The target is a DUF327 domain-containing protein from Clostridia.

Target sequence: MEIQRINSNTPVKRDKPSIGEKKSFAQSFSFAKEKKNDEQLKRMLDDIKKKGNRLAITKCYADVKSYKNMIKEYLESVLSYMYDVKKDISFWQTQYFITVDVIDNKLEELTQALLENQGENIDIASTIDEISGLIVDIYK

Starting nanobody, numbered sequentially along the chain: QVQLVESGGGLVQAGGSLRLSCAASGSISSYELTGWYRQAPGKQRELVAAISSSGRIYYADSVKGRFTLSRDNAKNTVYLQMNSLKPEDTAVYYCNVFQGDSYWGQGTQVTVSS

A model of the two together, with the target as the first chain:
């Protein structure tokens, strides 16, 4: 029986929360293979909002996984787009990853609540709204 | 104000390894983001790996599985272990921390010969 831990930031024996599989949706980033324009990014964002609304109703893990994957693809596409249009990306990129970390935390809260059948302990709809606000803010 | 001192760069053959270190001058118990960026000639500075205050680590896809970021909070030091180096990894590597503002090291050259 393996104990699942997040070992990625310390090679020594240190306590990290045990969680199921050690997968964060944001463990790696790449530039999107296909360039997206502004209209395509807006469409992807609309699709994420629709998935979020569905997730708030269904409250099922499969919808959380889909929602996370859609968000990851969007965030990678925004990063790629910003590399194309910004003259100096350094400051923006730092803010981008800080915001991605907040999004990842909220997605983990959502995931754990639904996996552990503790959906009553969090406001799923409010959490989805917060995530939506963050992904809108990151593009600007 | 945070000062960052990088070390560990150099010349290495493809397939080789290097370990970069970055020591921070201030005693800050947690940074919002700490990590490494790199800039190859003619390219923009890009993220290589970063760790957030929550302990999550973000890697560029091009280095995932080959590079490992770690942090020693007692020493205020972050490390980048770079294995299986490729000529494409040739760049100036910059240590970065974010806490209210961005702080950058001076950069350390990594050159990978084919």

All structures and binding changes here come from a model's predictions, not from measurements.

## Variant 1: Gly100His

Gly100, in the binder's CDR3, has no stable contact with the target. In this binder, Gly100His is not predicted to alter binding. The pose shifts, but histidine finds no lasting partner either, and the starting design remains the template.

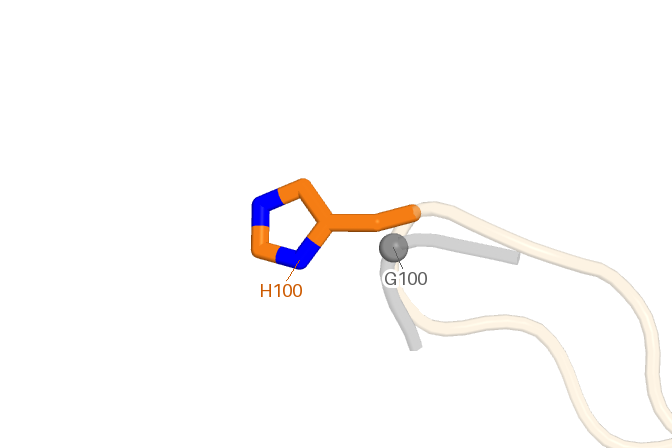
Gly100His, with the old binder overlaid on the new pose: old side chain gray, new one orange, and no target residues (otherwise blue) near enough to draw. Throughout, dashed lines are the polar contacts of just the one model drawn; the text follows the consensus of the predictions, so the two can differ.

## Variant 2: Tyr58Leu

Tyr58 in CDR2 rests against the target's Ala26, Phe29 and Asp101 and hydrogen-bonds to that aspartate. According to the prediction, the Tyr58Leu variant binds worse than the template. It cannot be placed reliably, but losing both ring and hydroxyl is a plausible cause.

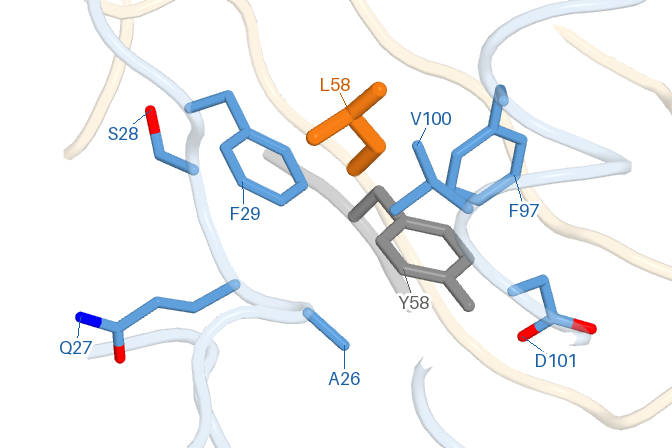
Tyr58Leu near target Ala26, Phe29 and Asp101.

## Variant 3: Tyr58Ser

Serine keeps a hydroxyl but drops the ring that meets target Ala26 and Phe29. With Tyr58Ser in place, predicted binding is weaker than for the template. The pose is again uncertain; a hydroxyl probably needs tyrosine's reach and packing to be useful here.

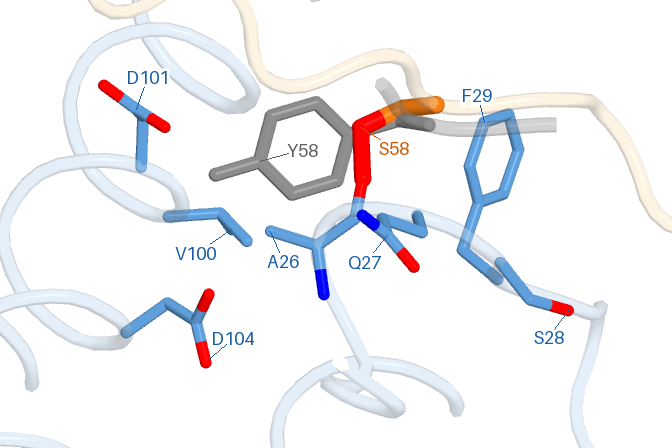
Tyr58Ser near target Ala26, Phe29 and Asp101.

## Variant 4: Phe98Leu

Phe98 in CDR3 lies against target Thr94, Gln95 and Ile98. Phe98Leu is expected to yield a much looser binder. No dependable pose emerges, so I can only infer that leucine fits this helical patch poorly in the starting arrangement.

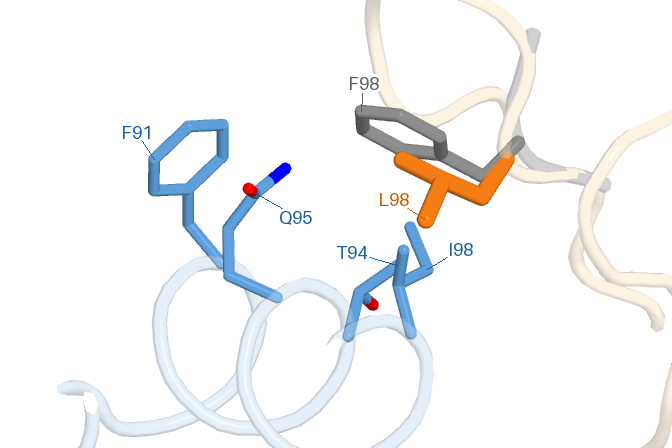
Phe98Leu overlaid on the template's pose, with target Phe91, Thr94, Gln95 and Ile98.

## Variant 5: Tyr59Leu

Tyr59 in CDR2 pairs its backbone with that of target Gln27. Tyr59Leu boosts predicted binding and joins the template.

The binder repositions, and Leu59 makes a backbone hydrogen bond with target Phe29 instead. The backbone of binder Arg45 now bonds to target Gln93, and binder Ile57 meets target Ile6. Binder Tyr37 trades its hydrogen bond to target Thr94 for packing, while binder Lys64 leaves target Ser28. Since position 59 interacts through its backbone, the benefit probably comes from the new seating.

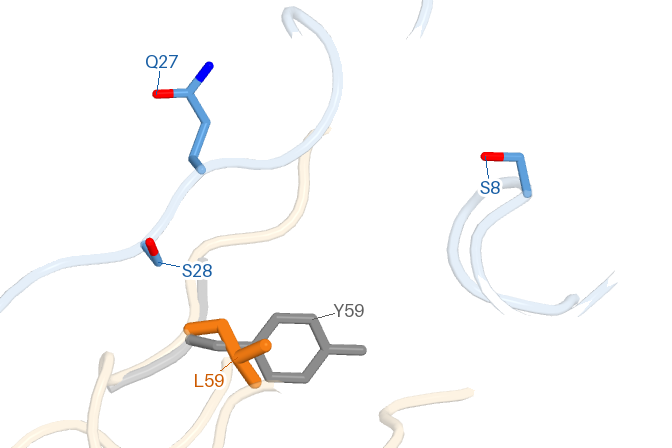
Tyr59Leu near target Ser8, Gln27 and Ser28.

## Variant 6: Phe98Ser

In the new template, Phe98 contacts target Gln95 and Ile98. The Phe98Ser variant is predicted to bind better, so this change is carried forward alongside Leu59.

Ser98 only grazes target Thr94 and Ile98. However, binder Glu32 now reaches Ile98, and binder Ile57 leaves target Ile6 to sit against Ala26 and pair backbones with Gln27. Removing the ring may let the surrounding surface settle. Leucine was tried before the pose moved, so the contrast could reflect the background as well as the side chain.

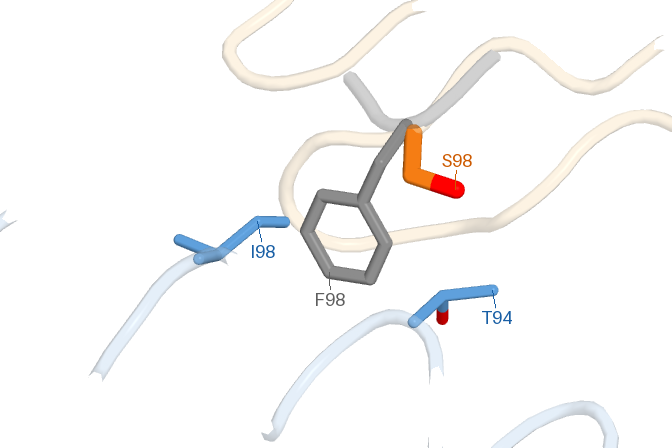
Phe98Ser near target Thr94 and Ile98, with the old binder overlaid on the new pose.

## Variant 7: Ser102Phe

Ser102 in CDR3 hydrogen-bonds to target Thr94. With Ser102Phe in place, computed binding is far weaker than for the template.

The ring does contact target Phe91, Thr94 and Gln95, and binder Tyr37 regains its bond to Thr94. But binder Gln44 and Ile57 lose their packing against target Tyr83 and Ala26, respectively, and the binder's Gln99 backbone lets go of target Gln95. The bulk seems to buy local contact at the expense of the wider fit.

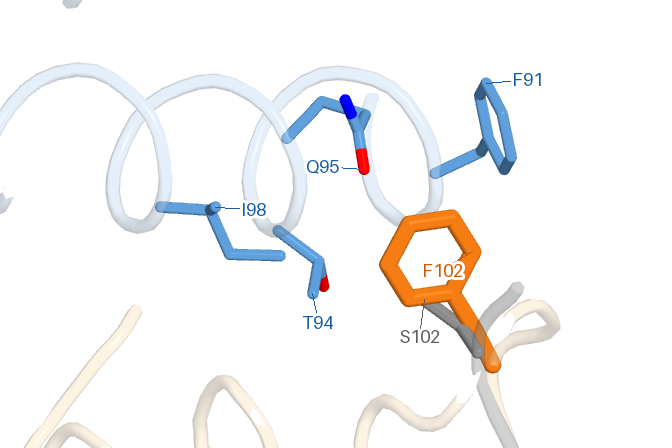
Ser102Phe near target Phe91, Thr94, Gln95 and Ile98.

## Variant 8: Asp101Val

The binder's own Asp101, in CDR3, only brushes target Phe91. Asp101Val is predicted to yield a looser binder. Valine makes no lasting contact and the pose moves, bringing binder Leu33 onto target Phe97 but breaking the bond from binder Gln99 to target Gln95. Aspartate may help shape the loop.

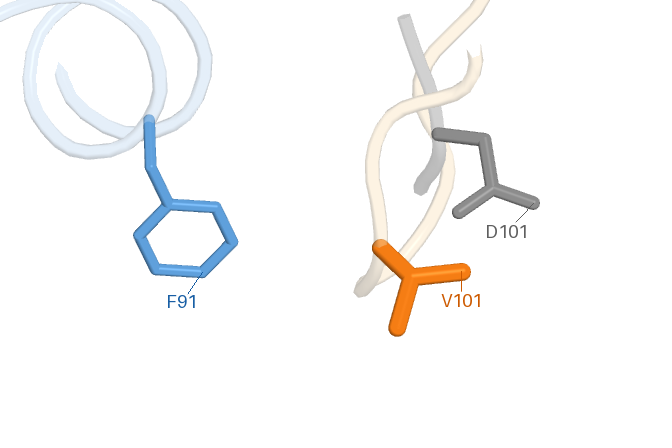
Binder Asp101Val near target Phe91.

## Variant 9: Ser52Arg

Ser52 in CDR2 touches and hydrogen-bonds to the target's Asp101. In this binder, Ser52Arg sharply reduces predicted binding. The model cannot place the variant with confidence. Despite its complementary charge, arginine is probably too long for such a close contact.

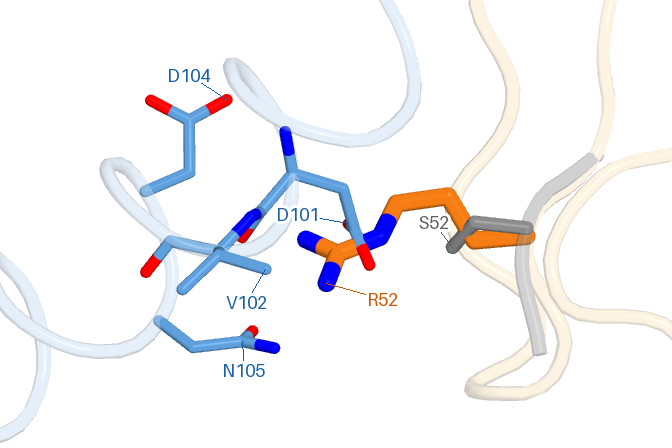
Ser52Arg overlaid on the template's pose, with target Asp101, Asp104 and Asn105.

## Variant 10: Ser52Thr

Threonine adds a methyl beside the hydroxyl that Ser52 offers target Asp101. According to the prediction, this variant binds much like the template, which keeps serine.

Thr52 preserves the bond, suggesting that a small donor suffices. Elsewhere, binder Leu33 gains packing with target Thr94 and Phe97, while binder Tyr58 and Gln99 lose their respective bonds to target Asp101 and Gln95.

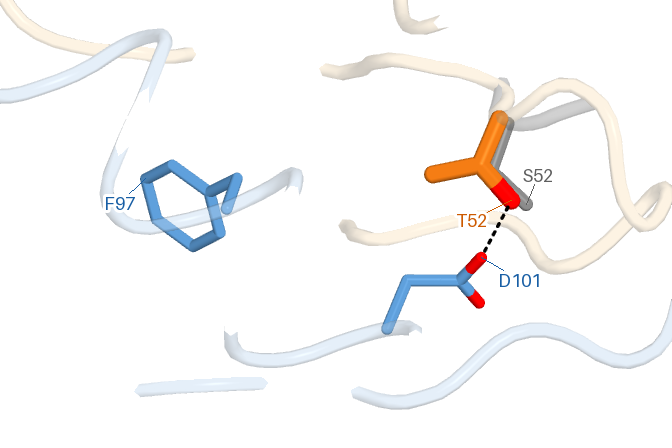
Ser52Thr near target Phe97 and Asp101.

## Variant 11: Asp101Gly

This change removes the side chain of binder Asp101, which skims target Phe91. With Asp101Gly in place, modelled binding is weaker than for the template. Glycine has no stable partner, and binder Gln99 and Ser102 lose their bonds to target Gln95 and Thr94. Both branched valine and flexible glycine fall short, which suggests that aspartate positions its neighbours.

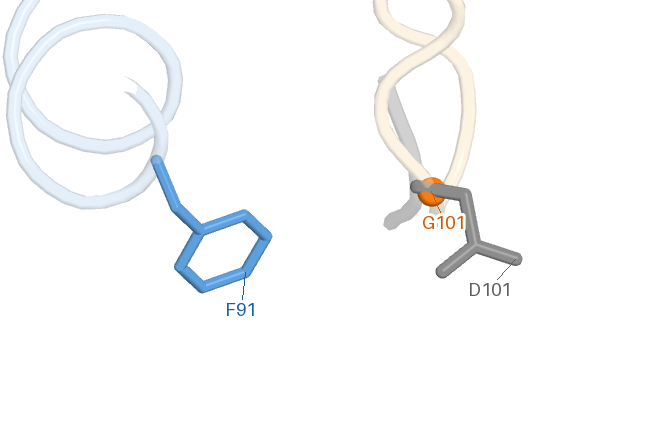
Binder Asp101Gly near target Phe91.

## Variant 12: Ser98Asp

Ser98 makes only light contact with target Thr94 and Ile98. Ser98Asp yields a looser binder in the prediction.

Aspartate touches both and hydrogen-bonds to target Thr94 and Gln95. But the pose shifts, binder Ser102 and Gln99 lose their bonds to those same partners, and binder Tyr58 leaves target Gln27. The new bonds apparently displace existing ones.

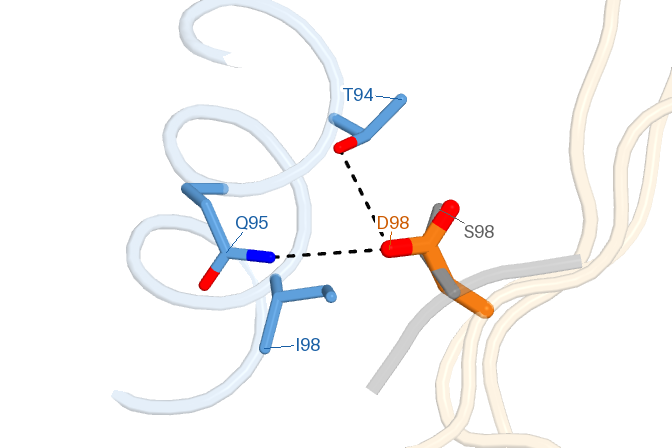
Ser98Asp near target Thr94, Gln95 and Ile98.

## Variant 13: Asn96Gln

Asn96, at the base of CDR3, just reaches target Thr94. Asn96Gln reduces predicted binding. The longer amide presses against Thr94 and the binder moves. Its Tyr58 and Ser98 gain packing with target Ala26 and Ile98, but its Ile57 loses Ala26 and the backbone bond to Gln27, and Tyr58 also leaves Gln27. One extra methylene may be enough to push CDR2 out of register.

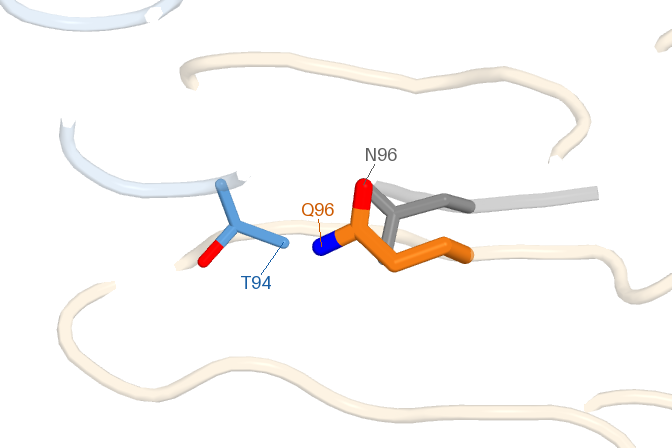
Asn96Gln near target Thr94.

## Variant 14: Leu33Met

Leu33 in CDR1 sits loosely by target Thr94, Phe97 and Ile98. The Leu33Met variant is predicted to bind about as well as the template and is not kept. Methionine fits against target Phe97 and Ile98, and binder Tyr58 gains packing with target Asp104. The contacts do not explain why this brings no benefit.

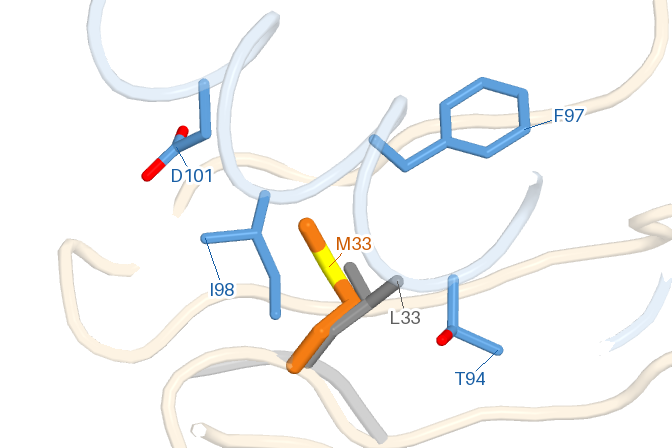
Leu33Met near target Thr94, Phe97 and Ile98.

## Variant 15: Gly100Ser

In the current template, Gly100 grazes target Phe91 and Gln95. With Gly100Ser in place, predicted binding is about the same, and glycine stays. Serine's contacts are equally faint, and binder Asp61 loses its packing with target Phe29. As with histidine, the position looks peripheral.

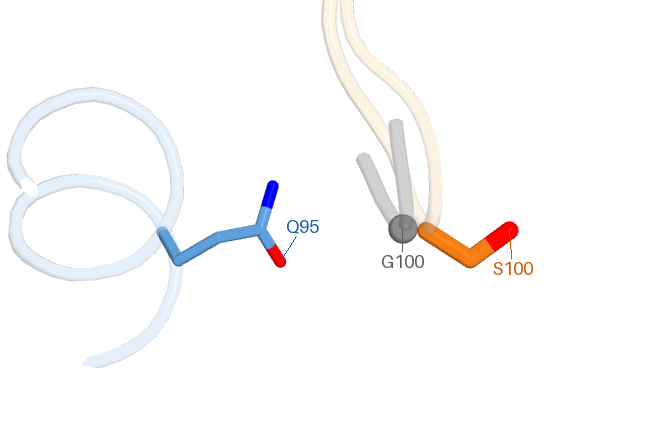
Gly100Ser near target Gln95.

## Variant 16: Tyr58Glu

Tyr58 now nestles among target Gln27, Phe29, Phe97, Val100 and Asp101, hydrogen-bonding to Asp101 and Asp104. Tyr58Glu is computed to yield a far looser binder. There is no trustworthy pose to inspect, but glutamate likely forfeits the aromatic packing and repels both aspartates.

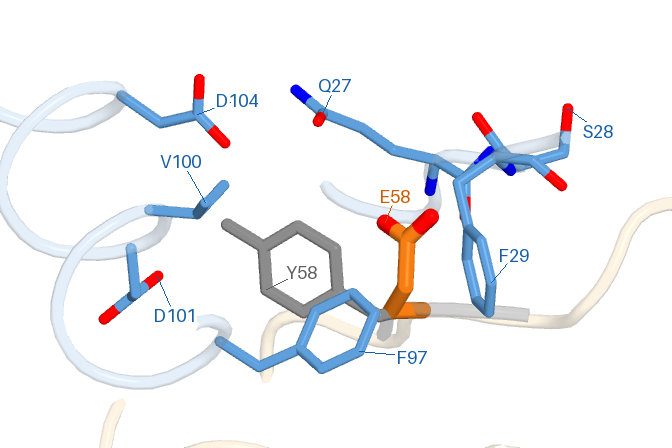
Tyr58Glu overlaid on the template's pose, with target Phe29, Phe97, Asp101 and Asp104.

## Variant 17: Gln99Tyr

Gln99 in CDR3 bonds to target Gln95 through its backbone. In this binder, Gln99Tyr reduces predicted binding. The pose shifts and tyrosine holds no steady contact. The ring may alter how the loop sits, which would explain how a side-chain change costs a backbone bond.

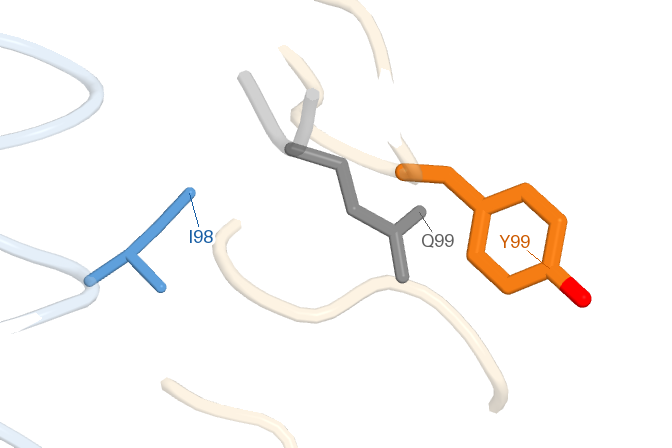
Gln99Tyr near target Ile98.

## What the target wants

The best design carries Tyr59Leu and Phe98Ser. It is predicted to bind far better than the starting nanobody, with moderate confidence in the modelled interface.

Final sequence: QVQLVESGGGLVQAGGSLRLSCAASGSISSYELTGWYRQAPGKQRELVAAISSSGRIYLADSVKGRFTLSRDNAKNTVYLQMNSLKPEDTAVYYCNVSQGDSYWGQGTQVTVSS

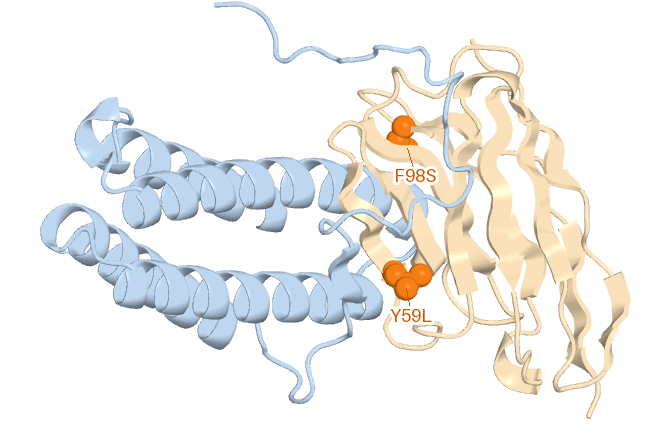
The final complex, with the target pale blue, the binder pale orange, and the Tyr59Leu and Phe98Ser side chains as orange spheres.

The predictions favor a binder anchored by CDR2. Position 58 wants tyrosine, whose ring meets target Phe29, Phe97 and Val100 while it hydrogen-bonds to Asp101 and Asp104. Position 52 suits a small hydroxyl, serine or threonine, joining binder Ser54 and Arg56 around target Asp101. Leucine is preferred to tyrosine at 59, where binder residues 57, 59 and 61 pair backbones with target Gln27 and Phe29. The framework adds contacts that no variant tests directly, notably Gln44 with target Tyr83, and Tyr37, Arg45 and Leu47 with target Gln93.

Against the target helix around Thr94 and Gln95, the predictions favor a compact, polar CDR3: Asn96, Ser98 (in the Leu59 background), Gln99, Asp101 and Ser102. Binder positions 33 and 100 tolerate the changes tried.

I would avoid bulk at binder positions 52, 99 and 102, an acid at 58 or 98, and replacing the binder's Asp101 just because it contacts so little. Be wary of extra local contact too, since at 96, 98 and 102 it comes with losses elsewhere and weaker predicted binding.